# Nanobody contacts on a MoaD/ThiS family protein

Target, a MoaD/ThiS family protein from a Spirochaetota bacterium, numbered sequentially: MQDLIKVYIELCGLSGYFSGETRISIRVSRNLASAVQEIRDLLQEKQIKTPYIMYVNDIFVQKISLDEGCTVSKGDVFKIMPVFSGG
Starting nanobody, also numbered sequentially: QVQLQESGGGSVQAGGSLTLSCAASGYTDSIVVTGWFRQAPGKENEGVAAIIPELGTTTYADSVKGRFTISRDNAKDTVYLRMNSLKPEDTAIYYCASIPPTLRSLKLYKYWGQGTQVTVSS

This is the structural model for those sequences.
């Protein structure tokens, strides 16, 4: 089994789904595209249905090339931002 | 810098339709999300609709779902809010706002227009 990379998820307006925590840590694949999908799957498992956008280290994820050469670094921060507050 | 300018507001009777436009200028490649917000007198600013063009995603407040449609033109410089079946409670100042690709704070919508008035009379 390949080693997983420890990263942080910052939850903006979504902490109720995670016992009130605004920042949690998880382990994800080294491949950035895979890590993004793993985080999306986690949010789906928590039944988060509000539309959101994701930033990786403060850059909108769709502006980062998700080609196979992009990797996750230990301590990377994934911010999950609902498009509307409370919505 | 991005500048946003709303247009298309006005007065209409209940049941009528209006289309608002949000024209963007400046570094428009730096717009990730365009949203419409509204503020009625004595009420808090509320989100109405948003479009995330790179994801093909639109979202709406429950109060406008099925009546309002957000869209963008092919040039990606103008976002529209088509408002049908208007009700007096839709009366407000409508603002467009945009989210940039780089986040420097928790304040998600960085750029705001000056607003356009929509008045719906009975």
């Amino acid at each position: 089994m390949q080693d997983l990379i420890k990263v942080y998820i910052e939850l903006c307006g979504l902490s109720g789904y995670f016992s009130g925590e605004t920042r949690i840590s998880i382990r994800v694949s080294r491949n950035l595209a895979s890590a993004v999908q793993e985080i999306r799957d986690l949010l789906q498992e928590k039944q988060i249905k509000t539309p959101y956008i994701m930033y990786v280290n403060d850059i909108f994820v769709q502006k980062i090339s998700l080609d196979e050469g992009c990797t996750v670094s230990k301590g990377d921060v994934f911010k999950i931002m609902p498009v509307f507050s409370g919505g | 810098q991005v500048q946003l300018q709303e247009s298309g507001g006005g007065s209409v009777q209940a049941g009528g339709s209006l289309t608002l436009s949000c024209a963007a200028s400046g570094y428009t490649d730096s717009i990730v999300v365009t949203g419409w917000f509204r503020q009625a007198p004595g009420k808090e600013n509320e989100g109405v609709a948003a479009i995330i063009p790179e994801l093909g995603t639109t979202t709406y407040a429950d109060s406008v779902k099925g009546r309002f449609t957000i869209s963008r033109d092919n040039a990606k410089d103008t976002v529209y809010l088509r408002m049908n079946s208007l009700k007096p409670e839709d009366t407000a100042i409508y603002y467009c706002a945009s989210i940039p690709p780089t986040l420097r704070s928790l304040k998600l919508y960085k750029y705001w227009g000056q607003g356009t008035q929509v008045t719906v009379s009975s």

The structures and binding outcomes below were computed, not measured, and would need experiments to confirm them.

## CDR3 and the Y55/D58 surface

The first mutant carried three CDR3 mutations, L103F, K107E and K110D. It was favored by the calculation and became the new parent. L103 had packed on target Y55, D58 and M81, while its backbone hydrogen-bonded with the backbone of D58. F103 kept all of this and added K79. Positions 107 and 110 had no steady target contact before or after. The larger aromatic side chain may have helped, but the three mutations were not separated.

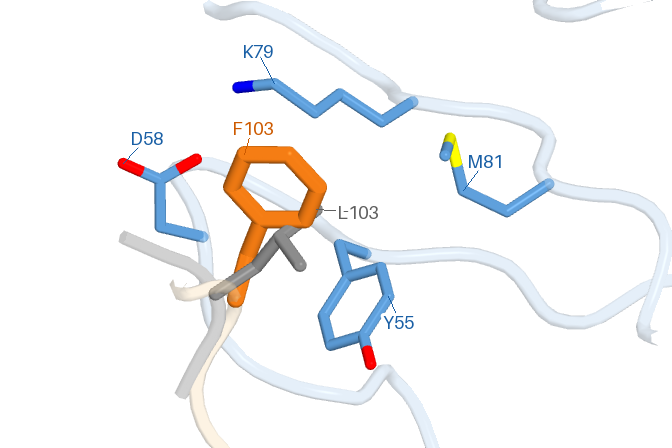
Close-up of L103F, with the old side chain gray, the new one orange and target residues Y55, D58, K79 and M81 blue. Only one of the repeated predictions is pictured each time, with dashes for its possible hydrogen bonds; the text follows the consensus of the predictions, so the two can differ.

The next mutant combined L55I in CDR2 with T102S and F103G in CDR3. The calculation strongly disfavored it, and the parent stayed. In the parent, L55 packed on target Q62, T102 lightly touched Y55, D58 and I59, and F103 covered Y55, D58, K79 and M81. The mutant's pose was too uncertain for its new contacts to be read. Glycine has no side chain to replace the phenylalanine ring, a likely part of the problem, though the other two mutations may have contributed.

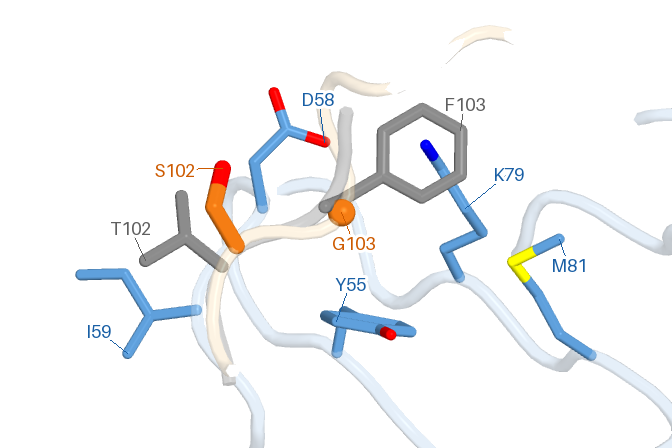
Close-up of F103G and T102S, with target residues Y55, D58, I59, K79 and M81 drawn.

L55F, T102A and Y109I were then tried together on the same parent. This mutant, too, was strongly disfavored by the calculation. L55 and T102 had the contacts just described, and the side chain of Y109, in CDR3, hydrogen-bonded to the backbone of target V83. Again the model gave no trustworthy pose. Isoleucine cannot make a side-chain hydrogen bond, which may explain some of the loss, but the mutant does not show how much.

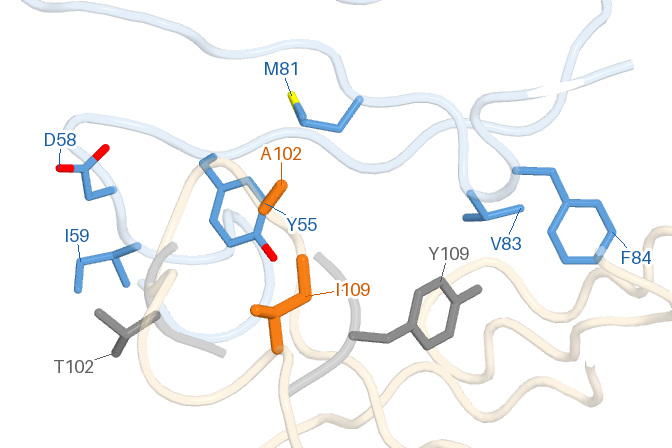
Close-up of Y109I and T102A, the mutant laid onto the parent's pose, with target residues Y55, D58, I59, M81, V83 and F84 drawn.

## CDR2 beside I53, Q62 and K63

I52V in CDR2 was combined with L106Q and Y109F in CDR3. The result was disfavored by the calculation, so the parent was kept. I52 had packed on target I53 and V83; V52 held only V83. Q106 still brushed M81 but no longer C12. F109 packed on V83 and F84 in place of the tyrosine's hydrogen bond. Elsewhere, the salt bridge from binder E54 shifted from target K63 to R40, L55 left Q62, and the hydrogen bond from the P100 backbone to Y55 disappeared. Valine's smaller size fits the lost I53 contact, but it cannot be given the whole blame.

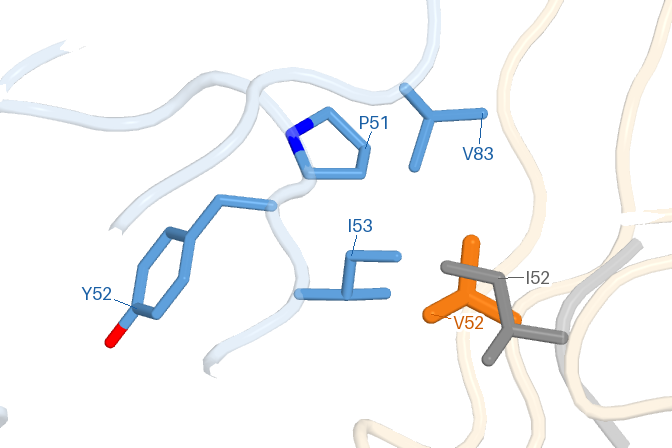
Close-up of I52V, with target residues P51, Y52, I53 and V83 drawn.

Two CDR2 mutations came next, E54L and T57Y. The mutant was neither favored nor disfavored by the calculation, and the parent stayed. E54 had packed on target Q62 and formed a salt bridge with K63; L54 kept only the Q62 contact. T57 had packed on P51, whereas Y57 found no steady partner. Losing these contacts carried no visible net cost, and the contacts do not explain why.

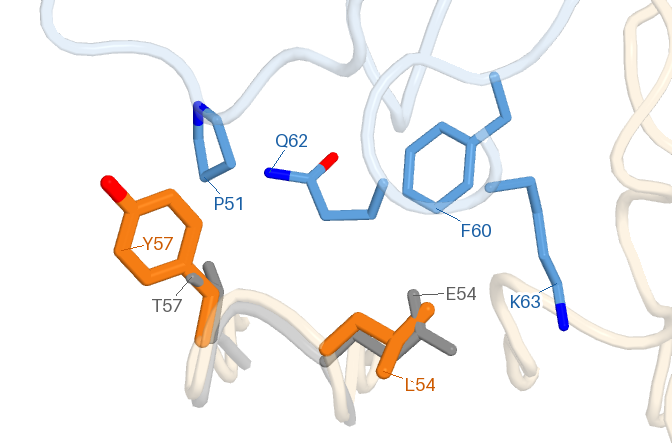
Close-up of E54L and T57Y, with target residues P51, F60, Q62 and K63 drawn.

Position 54 changed again in a mutant with E54K, T102L and L108G. It was disfavored by the calculation and was not carried forward. K54 only grazed target Q62 and had no salt bridge. In CDR3, L102 packed on I59, while G108 merely touched M81, where L108 had packed. Binder V32 gained I53, but F37 lost F84 and L55 lost Q62. A lysine near target K63 places like charges close together, a plausible source of strain, though the loss of bulk at 108 came with it.

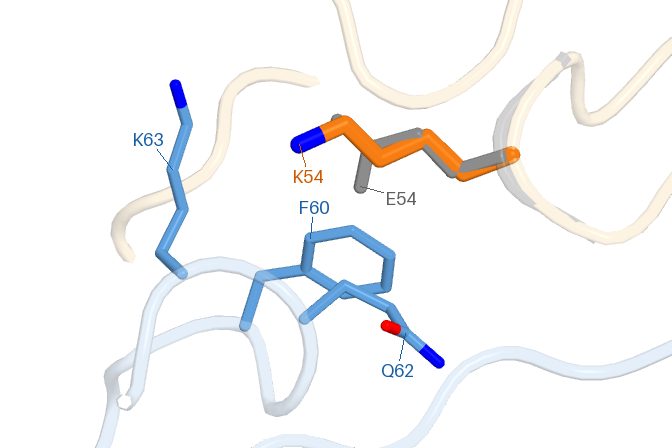
Close-up of E54K, with target residues F60, Q62 and K63 drawn.

## CDR1 and CDR3 around I53, F60 and K63

V33S in CDR1 was joined by I99Y and Y109H in CDR3. The calculation strongly disfavored this combination, leaving the parent in place. V33 and I99 had both packed on target I53, and the Y109 side chain had hydrogen-bonded to the V83 backbone. No reliable pose came back, so the fate of these contacts is unknown. Serine is smaller and more polar than valine, which suits a nonpolar residue like I53 less well, but the three mutations cannot be ranked.

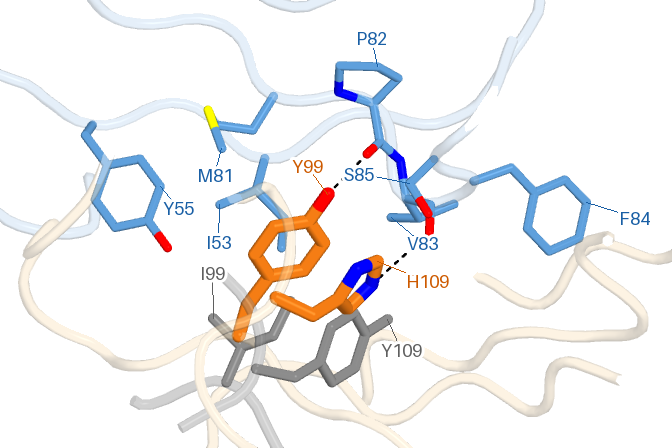
Close-up of I99Y and Y109H, with target residues I53, Y55, M81, P82, V83, F84 and S85 drawn.

The following mutant paired T57I in CDR2 with P101D in CDR3. It was favored by the calculation, and both mutations passed into the new parent. I57 packed on target P51, as T57 had. D101 kept the backbone-to-backbone hydrogen bond with F60 and the packing on K63. Beyond the mutated positions, V32 gained I53 and Y109 gained packing on V83, while E54 lost its salt bridge with K63. Aspartate's negative charge suits a neighboring lysine, which may have helped, although no salt bridge from D101 was modelled at this stage.

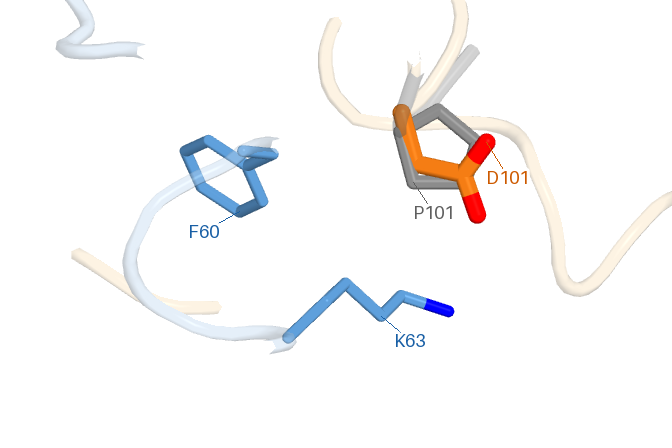
Close-up of P101D, with target residues F60 and K63 drawn.

V32I in CDR1 was then combined with D101E and F103P in CDR3. This was strongly disfavored by the calculation, and the parent was retained. I32 still packed on target I53 and F60. E101 stayed on K63 but lost the backbone bond with F60. P103 kept Y55 and D58 but gave up K79, M81 and the backbone bond with D58. E54 regained its salt bridge with K63, while D29 lost its backbone hydrogen bond to K63 and F37 lost F84. Proline is smaller than phenylalanine and not aromatic, consistent with the thinner contact at 103, but D101E may also have mattered.

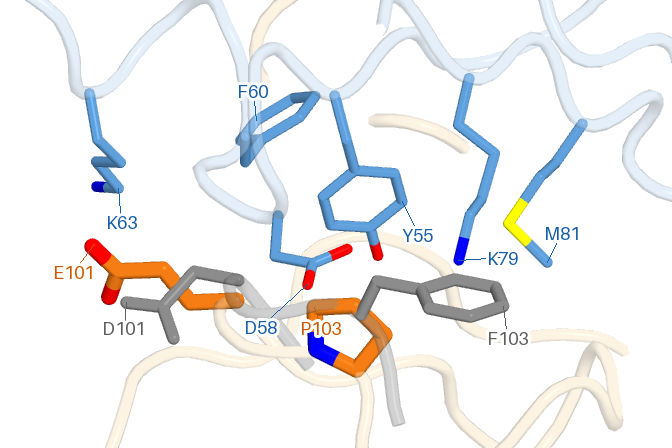
Close-up of F103P and D101E, with target residues Y55, D58, F60, K63, K79 and M81 drawn.

Another mutant held I52F in CDR2 with P100R and T102V in CDR3. The calculation strongly disfavored it, so none of the three was kept. F52 packed on target I53 but lost V83. R100 preserved the backbone hydrogen bond to Y55, and V102 only skimmed Y55 and D58, as T102 had. L108 gained Y55, while V32 lost I53 and E54 lost Q62. Phenylalanine may be too large for the place isoleucine filled, yet these modest contact changes do not fully explain so large a drop.

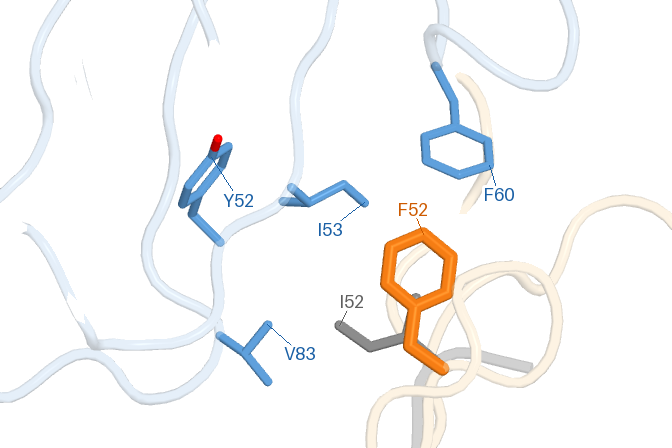
Close-up of I52F, with target residues Y52, I53, F60 and V83 drawn.

## CDR3 from D101 to Y109

Three CDR3 positions changed at once in D101P, F103G and Y109F. The mutant was strongly disfavored by the calculation, and the parent stood. D101 had packed on target K63 and bonded, backbone to backbone, with F60; F103 had covered Y55, D58, K79 and M81; Y109 had both packed on V83 and hydrogen-bonded to its backbone. The new pose could not be trusted. Removing the ring at 103 is a plausible cause, but all three positions had been in contact with the target.

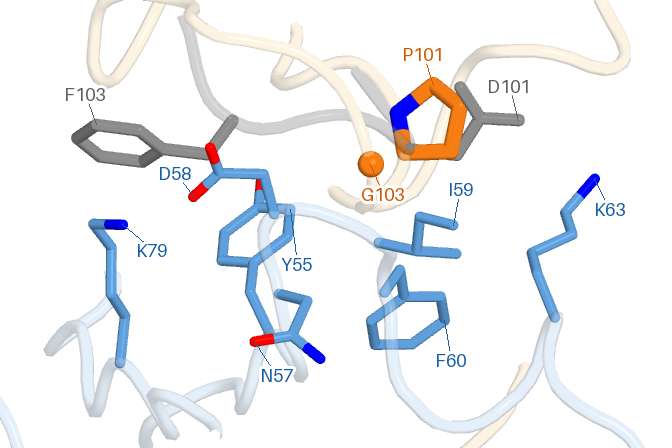
Close-up of F103G and D101P, the mutant laid onto the parent's pose, with target residues Y55, N57, D58, I59, F60, K63 and K79 drawn.

V32K in CDR1 was tested with F103L and Y109N in CDR3. It was another mutant strongly disfavored by the calculation, and the parent did not change. V32 had packed on target I53 and F60, and F103 and Y109 had the contacts given above. The model did not settle on a dependable pose. Lysine brings a charge to a spot where valine met nonpolar side chains, which may have hurt, but its effect was not isolated.

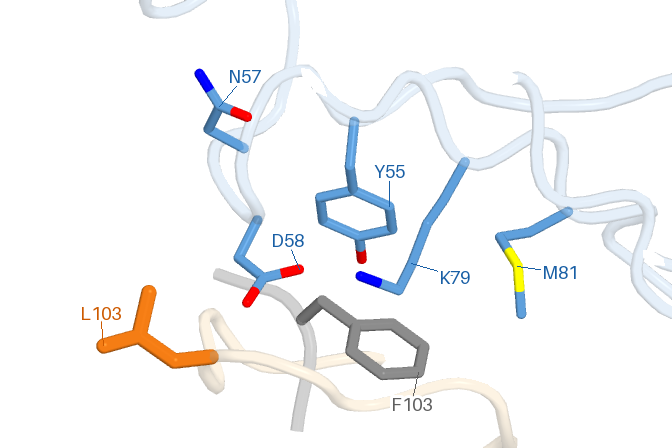
Close-up of F103L, the mutant laid onto the parent's pose, with target residues Y55, N57, D58, K79 and M81 drawn.

P53R and I57T in CDR2 were combined with L106G in CDR3. The calculation disfavored the mutant, and the parent was kept. P53 had no steady contact, but R53 sat near target K63. T57 lost the P51 packing that I57 had provided, and G106 lost the light touches on C12 and M81. E54 also left Q62. Two positive charges close together probably repelled each other, though the lost contacts could have contributed as well.

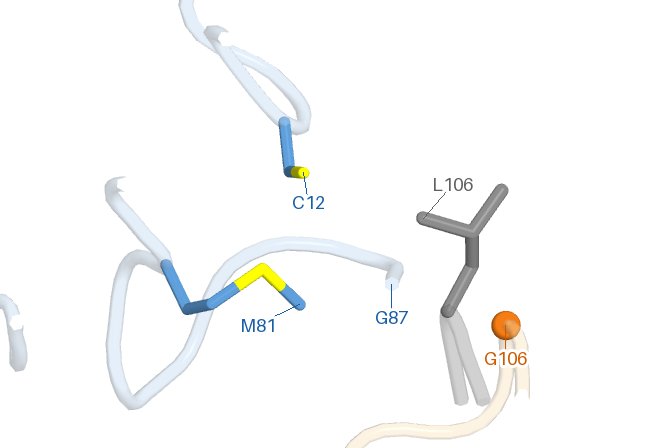
Close-up of L106G, with target residues C12, M81 and G87 drawn.

## The 54 and 106–109 positions

V32I in CDR1 and E54D in CDR2 made the next mutant. The calculation found it about equal to the parent, neither favored nor disfavored, and the parent was retained. I32 kept target F60 but exchanged I53 for Y55. D54 packed on F60 and Q62, just as E54 had. Both mutations preserved the character of the side chain, nonpolar at 32 and acidic at 54, which may be why so little changed.

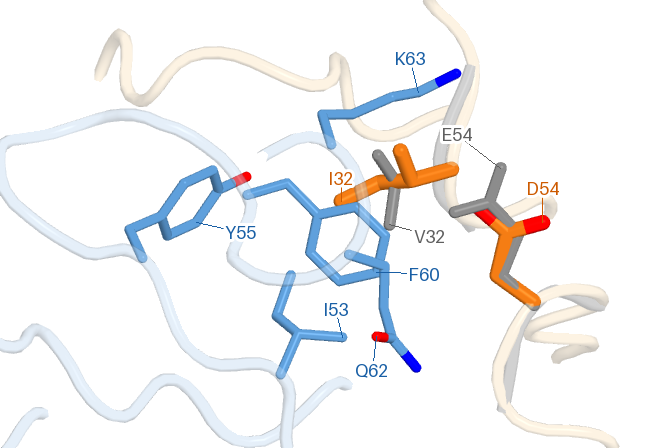
Close-up of V32I and E54D, with target residues I53, Y55, F60, Q62 and K63 drawn.

D101L, F103W and L106I followed, all in CDR3. This mutant was strongly disfavored by the calculation and was set aside. The parent had D101 at target F60 and K63, F103 across Y55, D58, K79 and M81, and L106 lightly touching C12 and M81. With no firm pose, the replacements' contacts are unknown. Leucine cannot offer K63 a negative charge, which may be one factor; whether tryptophan itself was harmful remains open.

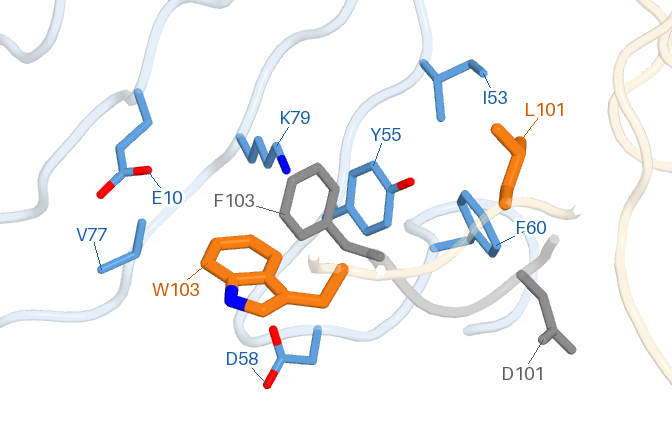
Close-up of F103W and D101L, with target residues E10, I53, Y55, D58, F60, V77 and K79 drawn.

E54F in CDR2 was combined with L106E and L108A in CDR3. The mutant was favored by the calculation and replaced the parent. F54 kept target F60 and Q62 and added K63. E106 packed on C12, which L106 had only touched, and A108 still packed on M81. V32 and I99 both lost I53. The broad aromatic side chain at 54 may have outweighed those losses, but the gain belongs to the three mutations together.

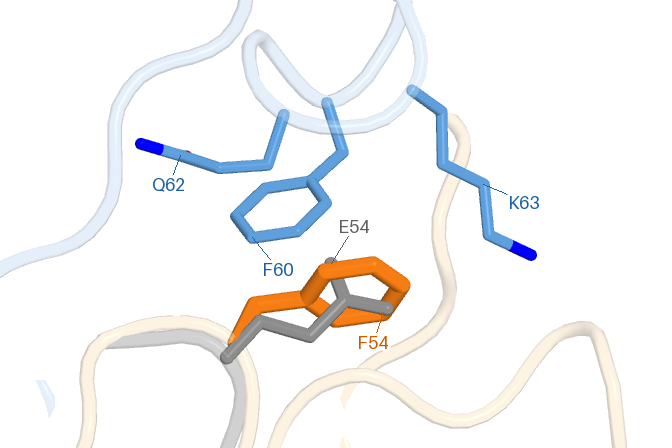
Close-up of E54F, with target residues F60, Q62 and K63 drawn.

From this parent, E106T, A108I and Y109D were tried, all in CDR3. The combination was strongly disfavored by the calculation, so the parent remained. E106 had packed on target C12, A108 on M81, and Y109 on V83, with its side-chain hydrogen bond to the V83 backbone. The mutant gave no pose firm enough to interpret. Aspartate is small and charged, a poor substitute for tyrosine's packing on V83, though the other two mutations may share the blame.

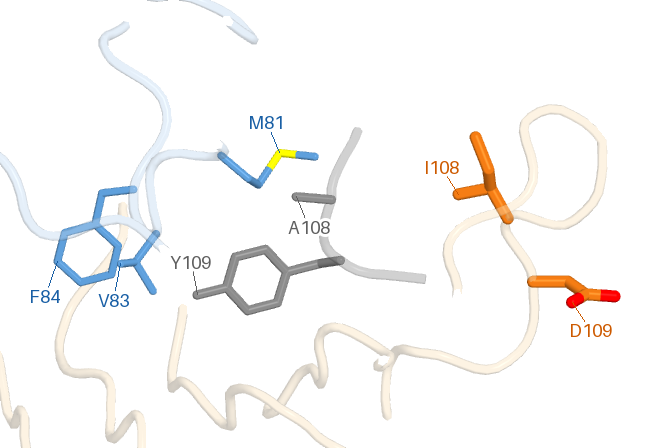
Close-up of Y109D and A108I, the mutant laid onto the parent's pose, with target residues M81, V83 and F84 drawn.

The last parent was therefore the best design overall. It carried E54F, T57I, P101D, L103F, L106E, K107E, L108A and K110D, and the calculation strongly favored it over the starting nanobody. Its modelled interface is only moderately certain.

Final design: QVQLQESGGGSVQAGGSLTLSCAASGYTDSIVVTGWFRQAPGKENEGVAAIIPFLGITTYADSVKGRFTISRDNAKDTVYLRMNSLKPEDTAIYYCASIPDTFRSEEAYDYWGQGTQVTVSS

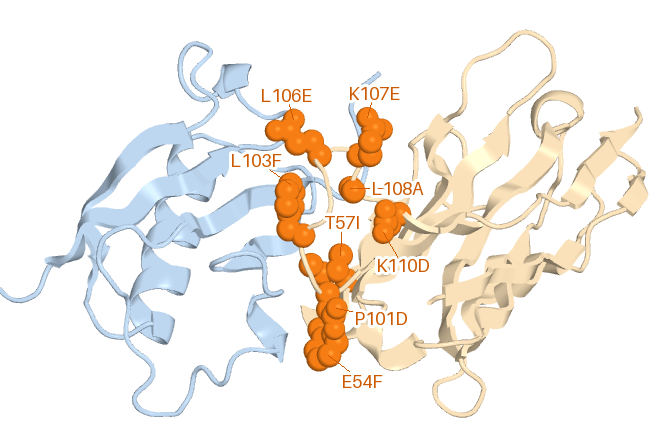
The whole final complex, with the target pale blue, the binder pale orange and the side chains that differ from the start shown as orange spheres.

## What this target wants from a binder

The predictions favor phenylalanine at binder position 103, where it covers target Y55, D58, K79 and M81. Glycine appeared there in two strongly disfavored mutants and proline in one. Leucine and tryptophan also appeared in strongly disfavored mutants, but their own effects are unclear. Tyrosine at 109 is the other side chain to keep: every mutant that replaced it was disfavored, though never by that mutation alone.

Around target I53, F60 and V83, the predictions favor nonpolar side chains at 32, 33, 52 and 99. Isoleucine seems acceptable at 32, while both valine and phenylalanine at 52 came in disfavored mutants. Leucine at 55 is best left alone, with the same doubt about combined mutations.

Near K63, aspartate at 101 is a reasonable choice, and the final model shows it in a salt bridge with that lysine. Position 54 is more flexible: leucine and aspartate appeared in mutants equal to the parent, and phenylalanine in a favored one. Isoleucine at 57 offers nonpolar contact with P51. Glutamate at 106 and alanine at 108 were favored only as part of a set.

What to avoid is added positive charge close to K63, as with lysine at 54 or arginine at 53, and the loss of the aromatic side chains at 103 and 109. Because most mutations were tested in groups, these are leads for single-mutation tests, not settled rules.